Designing a nanobody against an LVIVD repeat-containing protein

The target is an LVIVD repeat-containing protein from Flavobacteriaceae.

Target sequence: MKKPTYKVILLLMTLLLNACIWNTVDDDIIEPGFQQPQQYEAVTMLISEFENSTALLPAEPITETGKIYVKDGFLFINRPNKGFHVFDNSNPSAPVNLAFLKVLGSSDLSIKNEVLYINNATDLIAVKPNFANNTIEITKRISNTFPELAPPNNCCYHNTPANEIIINWILTE

Starting nanobody, numbered sequentially along the chain: QLQLVESGGGLVQAGGSMRLSCAASRNIRVFIVGWHRQAPGKQRELVAKIFRSWTEYADSVKGRFTISRDNTKNTVYLQMNSLKVEDTAVYYCAARDLASGQSYWGQGTQVTVSS

A model of the two together, with the target as the first chain:
């Protein structure tokens, strides 16, 4: 009885060791990239060009829309990662498209004392528009306030060089 | 279509004051409205412009001229103080529609500053 029991215990220990080895080397390392190509690719630019890219442009047609903001007779409509459509809203039944405020990697805006506070990819910027001159002034930039711009559903990865910044994610193909 | 009618020009002595008015034929809420001037033999130049509360001035008139608007009357004013002989010109009201980019001009009003 003892000798057969000892042989059975040794056999079971050997099987357990093999099972542990298999579980340790399994497919946890081989994640979704094998099953599915990346749906989105990062759009990047040099940080120096990015920091100078904010501008007040002529009115643009509304296409893709994000959040809507109403303040002080203005209506702002986010175009995700591109900026904000700016409307005159002094008559709420007949808003008029006035301009496009280009802010790359933007999705959100708040307004205090005629200053716009906007996420500019990883940075927080304070912007004072001047519609009489069709210009803007960035009065403050706080770098690295927000995490790197994430892809939709966290589907995708980009190894971003230190001198570059992600400003958008676009469909591959 | 927008029509612009200037008034308030005339003869004034140097150091004096004058106010120009620009009456618009309809609501100007989406227009940049401004004053330009043209002296004899010179090119027309921007003097001042306004959109809502935003204003801009030529360097030659800063501190002396003030642009303002009355939304209830669809009227834009240019208050000109400490006038100089070199301010002598025909003053034109102009408006640009921010939505369309279309520009409109008034007929002009003469301002003459005598020494």
């Amino acid at each position: 009885m003892k000798k057969p029991t000892y042989k059975v215990i040794l056999l079971l220990m050997t099987l357990l060791l093999n099972a542990c080895i298999w579980n340790t080397v399994d497919d946890d390392i081989i994640e979704p990239g094998f099953q599915q190509p990346q749906q989105y690719e990062a759009v990047t630019m040099l940080i120096s060009e990015f920091e100078n890219s904010t501008a007040l442009l002529p009115a643009e047609p509304i296409t893709e829309t994000g959040k809507i903001y109403v303040k002080d007779g203005f209506l702002f409509i986010n175009r995700p990662n591109k900026g904000f459509h700016v409307f005159d809203n002094s008559n709420p039944s007949a808003p008029v498209n006035l301009a496009f405020l280009k802010v790359l990697g933007s999705s959100d805006l708040s307004i205090k004392n005629e200053v716009l506070y906007i996420n500019n990819a990883t940075d927080l910027i304070a912007v004072k528009p001047n519609f009489a001159n069709n210009t803007i002034e960035i009065t403050k930039r706080i770098s690295n306030t927000f995490p790197e711009l994430a892809p939709p559903n966290n589907c995708c990865y980009h190894n971003t060089p230190a001198n570059e910044i992600i400003i958008n994610w676009i469909l591959t193909e | 279509q927008l029509q612009l009618v200037e008034s308030g020009g005339g003869l004034v002595q140097a150091g004096g004051s004058m106010r120009l008015s620009c009456a618009a034929s309809r609501n100007i809420r989406v227009f940049i409205v401004g004053w330009h001037r043209q002296a004899p033999g010179k090119q027309r130049e921007l003097v001042a412009k306004i959109f809502r509360s935003w204003t801009e001035y030529a360097d030659s008139v800063k501190g002396r001229f003030t642009i303002s608007r009355d939304n209830t009357k669809n009227t834009v004013y240019l208050q000109m103080n400490s006038l100089k002989v070199e301010d002598t010109a025909v003053y034109y009201c102009a408006a640009r529609d921010l939505a369309s980019g279309q520009s409109y001009w008034g007929q002009g009003t003469q301002v003459t500053v005598s020494s």

All structures and binding effects described here are computed rather than measured.

How does R29->I, in the binder's CDR1 loop, look for binding?

Prediction: Poor; binding deteriorates. Binder R29 forms a salt bridge with target D88 and a hydrogen bond to the backbone of target A94. Isoleucine can make neither, which probably explains the drop, although the candidate cannot be placed reliably on the target. R29 stays.

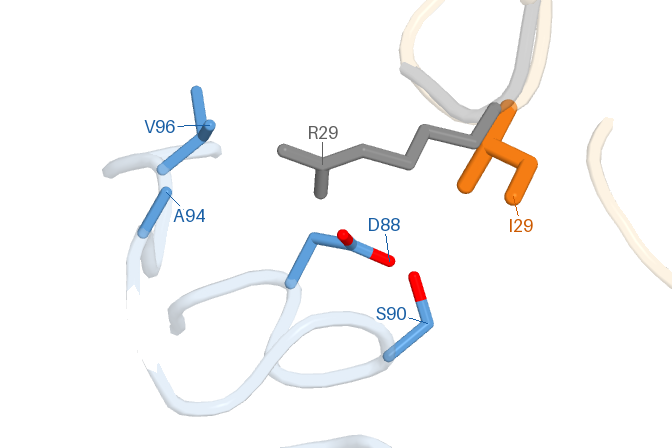
R29->I overlaid on the earlier design near target D88, S90, A94 and V96, with the old side chain gray, the new one orange and target residues blue. The close-ups each come from a single predicted structure, whose polar contacts are dashed; the description keeps to bonds found in a majority of the models.

If we swap in F51->L, in CDR2, does the binder hold onto the target any differently?

Prediction: Yes, its hold weakens. Binder F51 rests against target L98, F131 and A132. The candidate's binding geometry is uncertain, but the smaller leucine may cover this hydrophobic patch less fully. The edit is dropped.

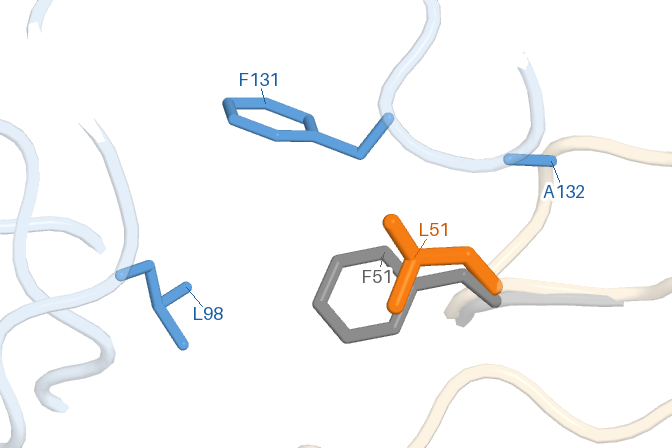
F51->L overlaid on the earlier design, beside target L98, F131 and A132.

Would one anticipate the F51->Y candidate to bind less well than the best design so far?

Prediction: No; one would anticipate far better binding. Tyrosine keeps a ring against target L98 and F131 and adds a hydrogen bond to target D88. Elsewhere, binder A99 gains contact with target V96, while binder V30 and K49 lose some contacts. A hydroxyl that reaches the acid beside the hydrophobic patch is the likely advantage. Y51 is carried forward.

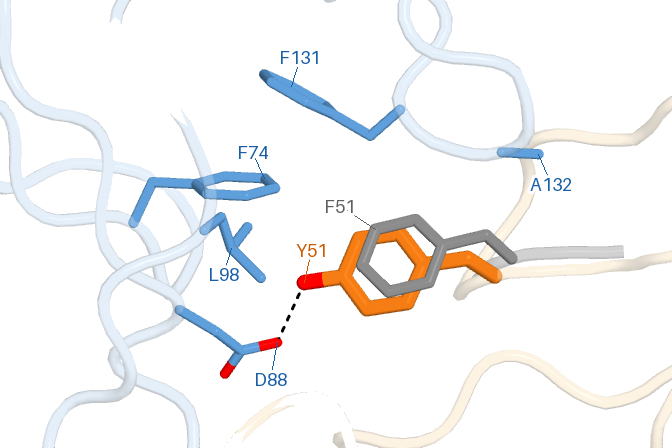
F51->Y with target F74, D88, L98, F131 and A132.

Relative to the best design so far, is a candidate with V30->H in CDR1 and R52->Y in CDR2 a tighter or a looser binder?

Prediction: Much looser. Binder V30 sits against target D88 and V96, whereas histidine only grazes target D88 and S90. Binder Y52 still meets target F74 and D88, but lacks arginine's salt bridge to that acid and its hydrogen bonds to target S90 and the backbone of target D72 and G73. The binder's CDR3 also loses contact with target V96 and L98. Either edit could be responsible, and neither is kept.

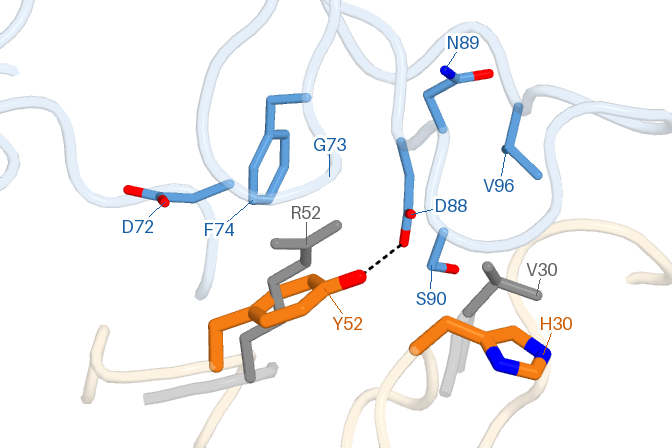
V30->H and R52->Y with target D72, G73, F74, D88, S90 and V96.

Assume A99->V is introduced in CDR3. Is binding predicted to drop?

Prediction: Yes, sharply. Binder A99 lies against target V96. The branched valine may be too bulky there, though no dependable model of the complex is available to confirm it. A99 stays.

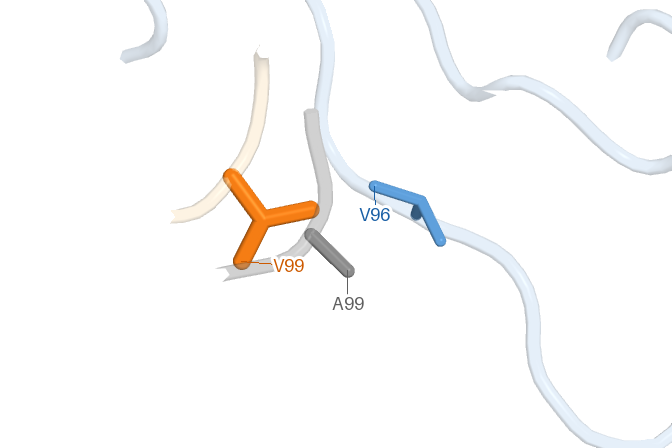
A99->V beside target V96.

How does R52->H look for binding?

Prediction: Very poor; binding deteriorates greatly. Binder R52 pairs with target D88 while hydrogen bonding to target S90 and the backbone of target D72 and G73. Where histidine would sit is unclear, but a shorter, mostly neutral side chain is unlikely to span that network. R52 is retained.

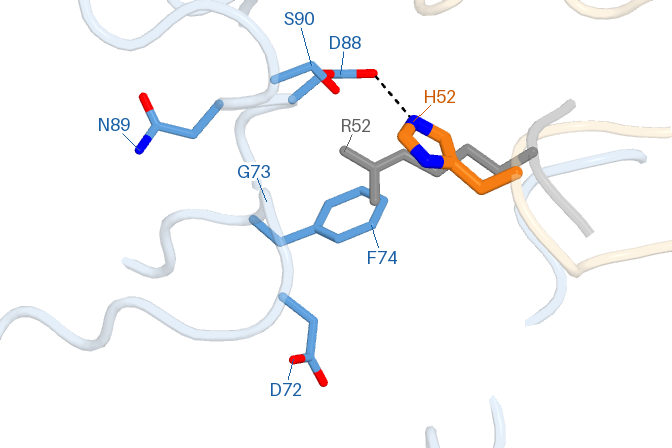
R52->H with target D72, G73, F74, D88 and S90.

If we swap in W54->Y, in CDR2, does the binder's hold change?

Prediction: Yes, it loses much of its hold. Binder W54 lies against target F74, N130 and F131 and donates a hydrogen bond to the backbone of target P129. The candidate has no trustworthy placement, but tyrosine presumably cannot match both the broad indole surface and the position of its NH. W54 stays.

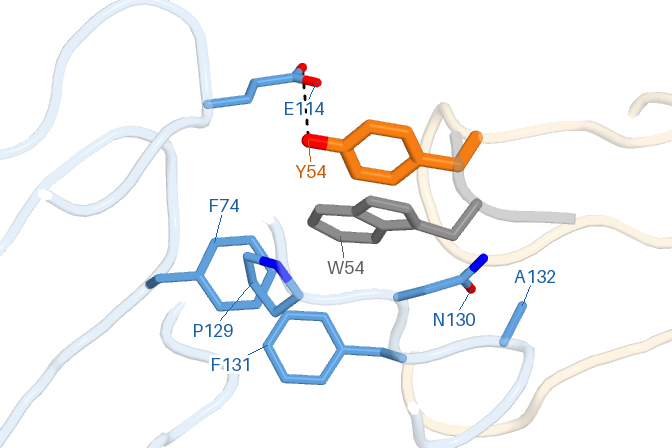
W54->Y with target F74, P129, N130 and F131.

Should we expect weaker binding from V30->R and I32->L, made together in CDR1?

Prediction: No; better binding is expected. Binder R30 preserves valine's contacts with target D88 and V96 and is long enough to hydrogen bond to the backbone of target A94. Binder L32 settles against target A132, which isoleucine only brushes. Both changes could help, and their shares cannot be separated. Both are carried forward.

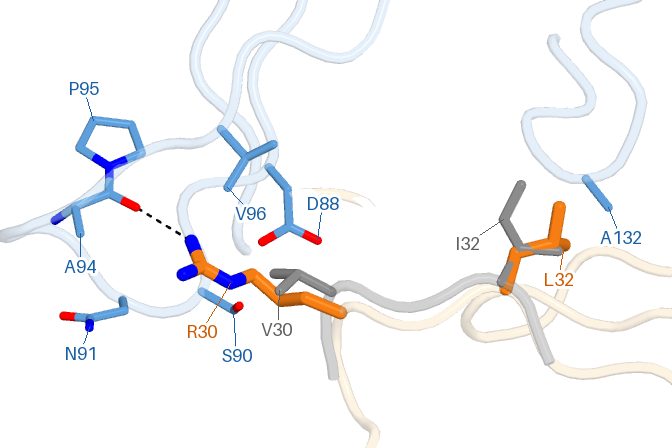
V30->R and I32->L with target D88, A94, V96 and A132.

Compared with the best design so far, is the R30->Y candidate tighter or looser?

Prediction: Far looser. Tyrosine lies against target S90 and N91 and hydrogen bonds to the latter's backbone, giving up arginine's contacts with target D88, A94 and V96. The new contacts apparently do not make up for the old ones. R30 stays.

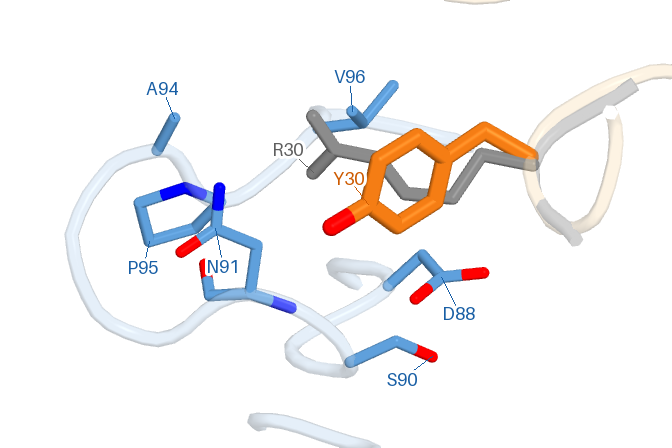
R30->Y with target D88, S90, N91, A94 and V96.

Assume R30->N is introduced instead. Is binding predicted to drop?

Prediction: Yes, steeply. Asparagine makes a hydrogen bond to target S90 in place of arginine's contacts, and binder L32 comes away from target A132. As with tyrosine, leaving target D88 and V96 seems costly. The edit is discarded.

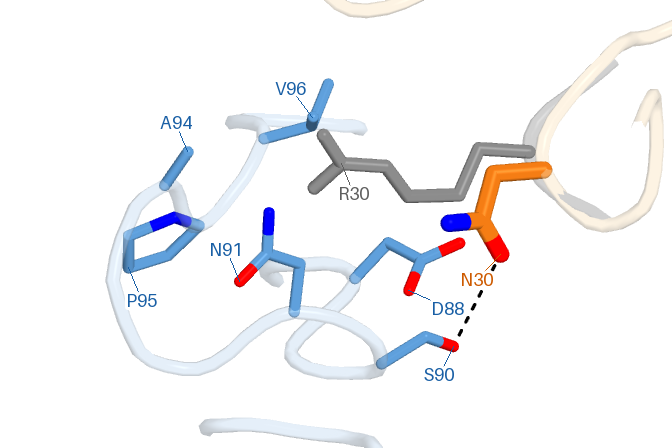
R30->N with target D88, S90, A94 and V96.

How does K49->V, in CDR2, look for binding?

Prediction: Very poor; binding falls a long way. In the best design so far, binder K49 only skims target A132, and valine actually sits more snugly against it. The contacts do not explain this result. K49 is kept.

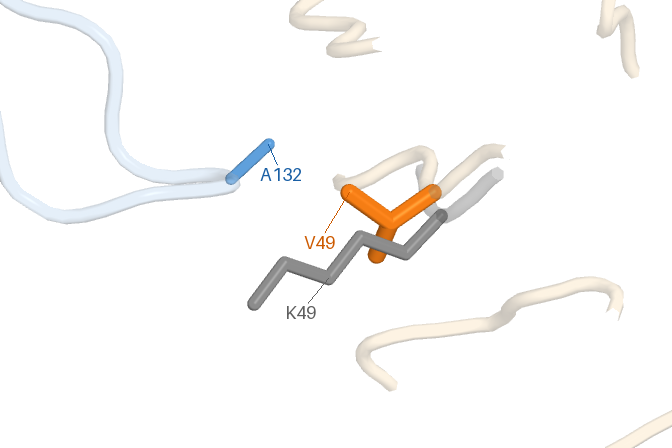
K49->V beside target A132.

If we swap in Y51->G, does the binder hold on any differently?

Prediction: Yes, far more weakly. Glycine removes both the ring that covers target L98, F131 and A132 and the hydroxyl that bonds to target D88. No reliable bound arrangement emerges, plausibly because a central anchor is gone. Y51 stays.

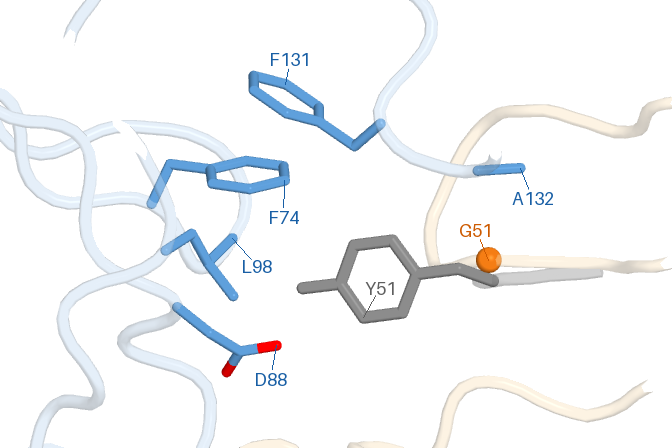
Y51->G overlaid on the earlier design, near target D88, L98, F131 and A132.

Would E56->D, in CDR2, leave the binder weaker than the best design so far?

Prediction: No; binding improves. Binder E56 merely rests against target N133, whereas aspartate keeps that contact and adds a hydrogen bond to it. The charge is unchanged, so the shorter side chain probably positions its carboxylate better for the asparagine's amide. D56 is carried forward.

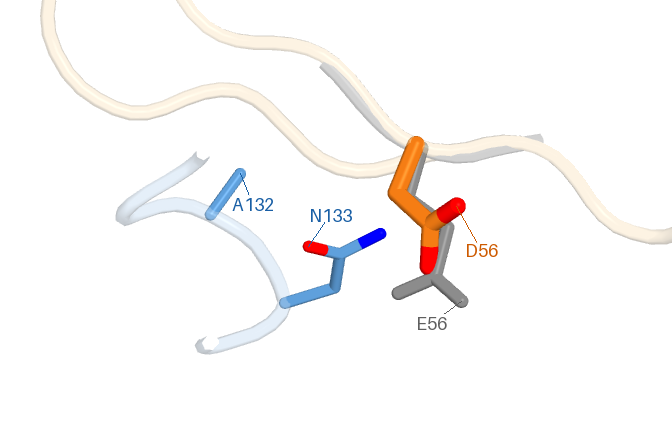
E56->D with target A132 and N133.

Relative to the best design so far, is the R30->Q candidate a tighter or a looser binder?

Prediction: Neither; affinity is about the same. Glutamine loses the hydrogen bond to the backbone of target A94, but gains one to target D88 and stays against target D88 and V96. Set beside tyrosine and asparagine, this suggests that occupying that spot matters more than a positive charge. With no clear gain, R30 remains.

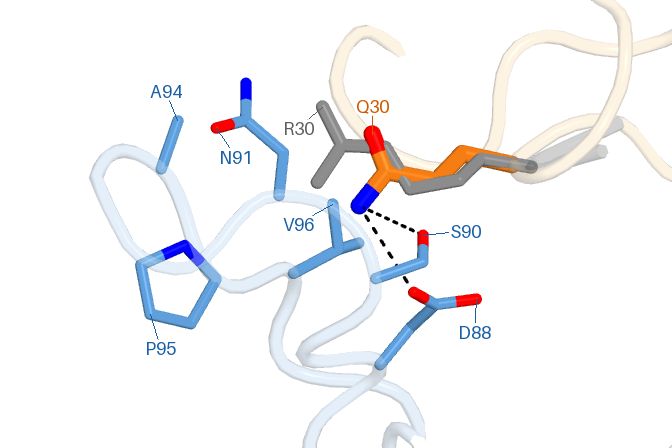
R30->Q with target D88, A94 and V96.

Assume R29->I is introduced again, now in the best design so far. Is binding predicted to drop?

Prediction: No, it stays roughly level. Binder R29 now touches and hydrogen bonds to target S90 alone, and isoleucine hardly reaches that residue. In the starting design, the same arginine engages target D88 and A94, both now contacted by binder R30. That shift may be why an edit that first hurts is now tolerated. R29 is left in place.

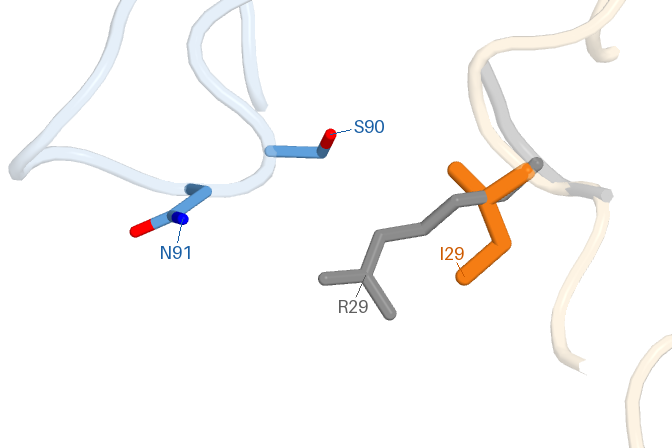
R29->I with target S90 and N91.

How do L32->E and W54->I together look for binding?

Prediction: Very poor; binding deteriorates severely. Glutamate brings a charge to where binder L32 meets the nonpolar target A132. Isoleucine removes the indole that lies on target F74, N130 and F131 and bonds to the backbone of target P129. Either could hurt, and the candidate's placement is too uncertain to say more. Neither edit is kept.

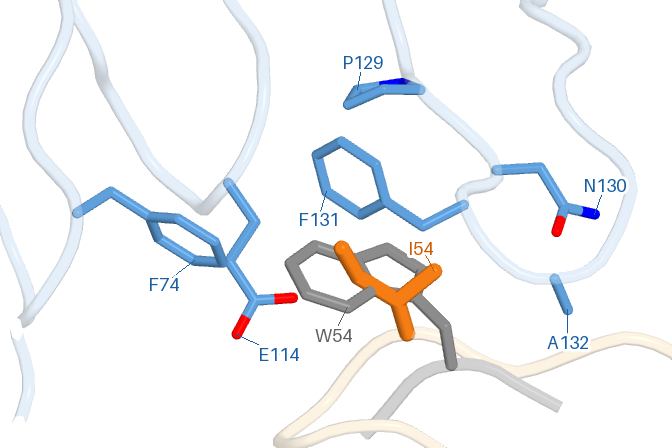
W54->I with target F74, P129, N130 and F131.

The best design overall carries V30->R, I32->L, F51->Y and E56->D. It is predicted to bind far better than the starting nanobody, and its interface is modelled with confidence.

Final sequence: QLQLVESGGGLVQAGGSMRLSCAASRNIRRFLVGWHRQAPGKQRELVAKIYRSWTDYADSVKGRFTISRDNTKNTVYLQMNSLKVEDTAVYYCAARDLASGQSYWGQGTQVTVSS

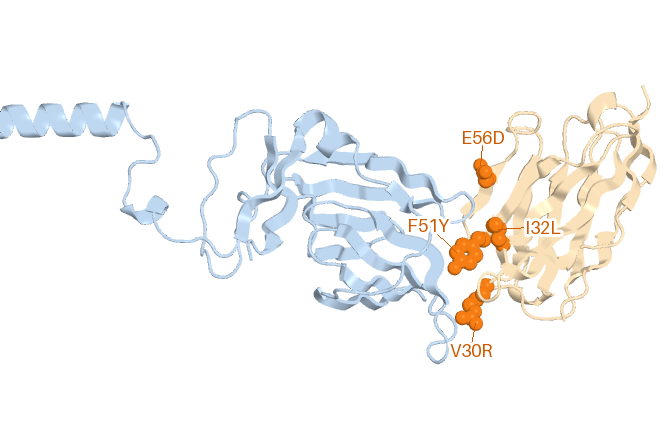
The whole final complex, with the target pale blue, the binder pale orange and the side chains that differ from the start as orange spheres.

The predictions favor an interface carried mainly by the binder's CDR2. Position 51 does best as tyrosine, covering target L98, F131 and A132 while hydrogen bonding to target D88. Arginine at 52 links that same acid to the backbone of target D72 and G73, and tryptophan at 54 spans target F74 and P129 to F131. Aspartate is preferred to glutamate at 56, facing target N133. Lysine is preferred to valine at 49, where in the final design it bonds to the backbone of target A132.

Around this core, the predictions favor arginine or glutamine at binder position 30, lying against target D88 and V96, and a small alanine at binder position 99. Binder L32 fits against target A132, though its benefit is never isolated, and binder position 29 tolerates isoleucine once the other edits are in place. The predictions argue against shrinking the binder's aromatic residues at 51 and 54, replacing its R52 or K49, enlarging its A99, or giving its position 30 a side chain that drifts toward target S90 and N91.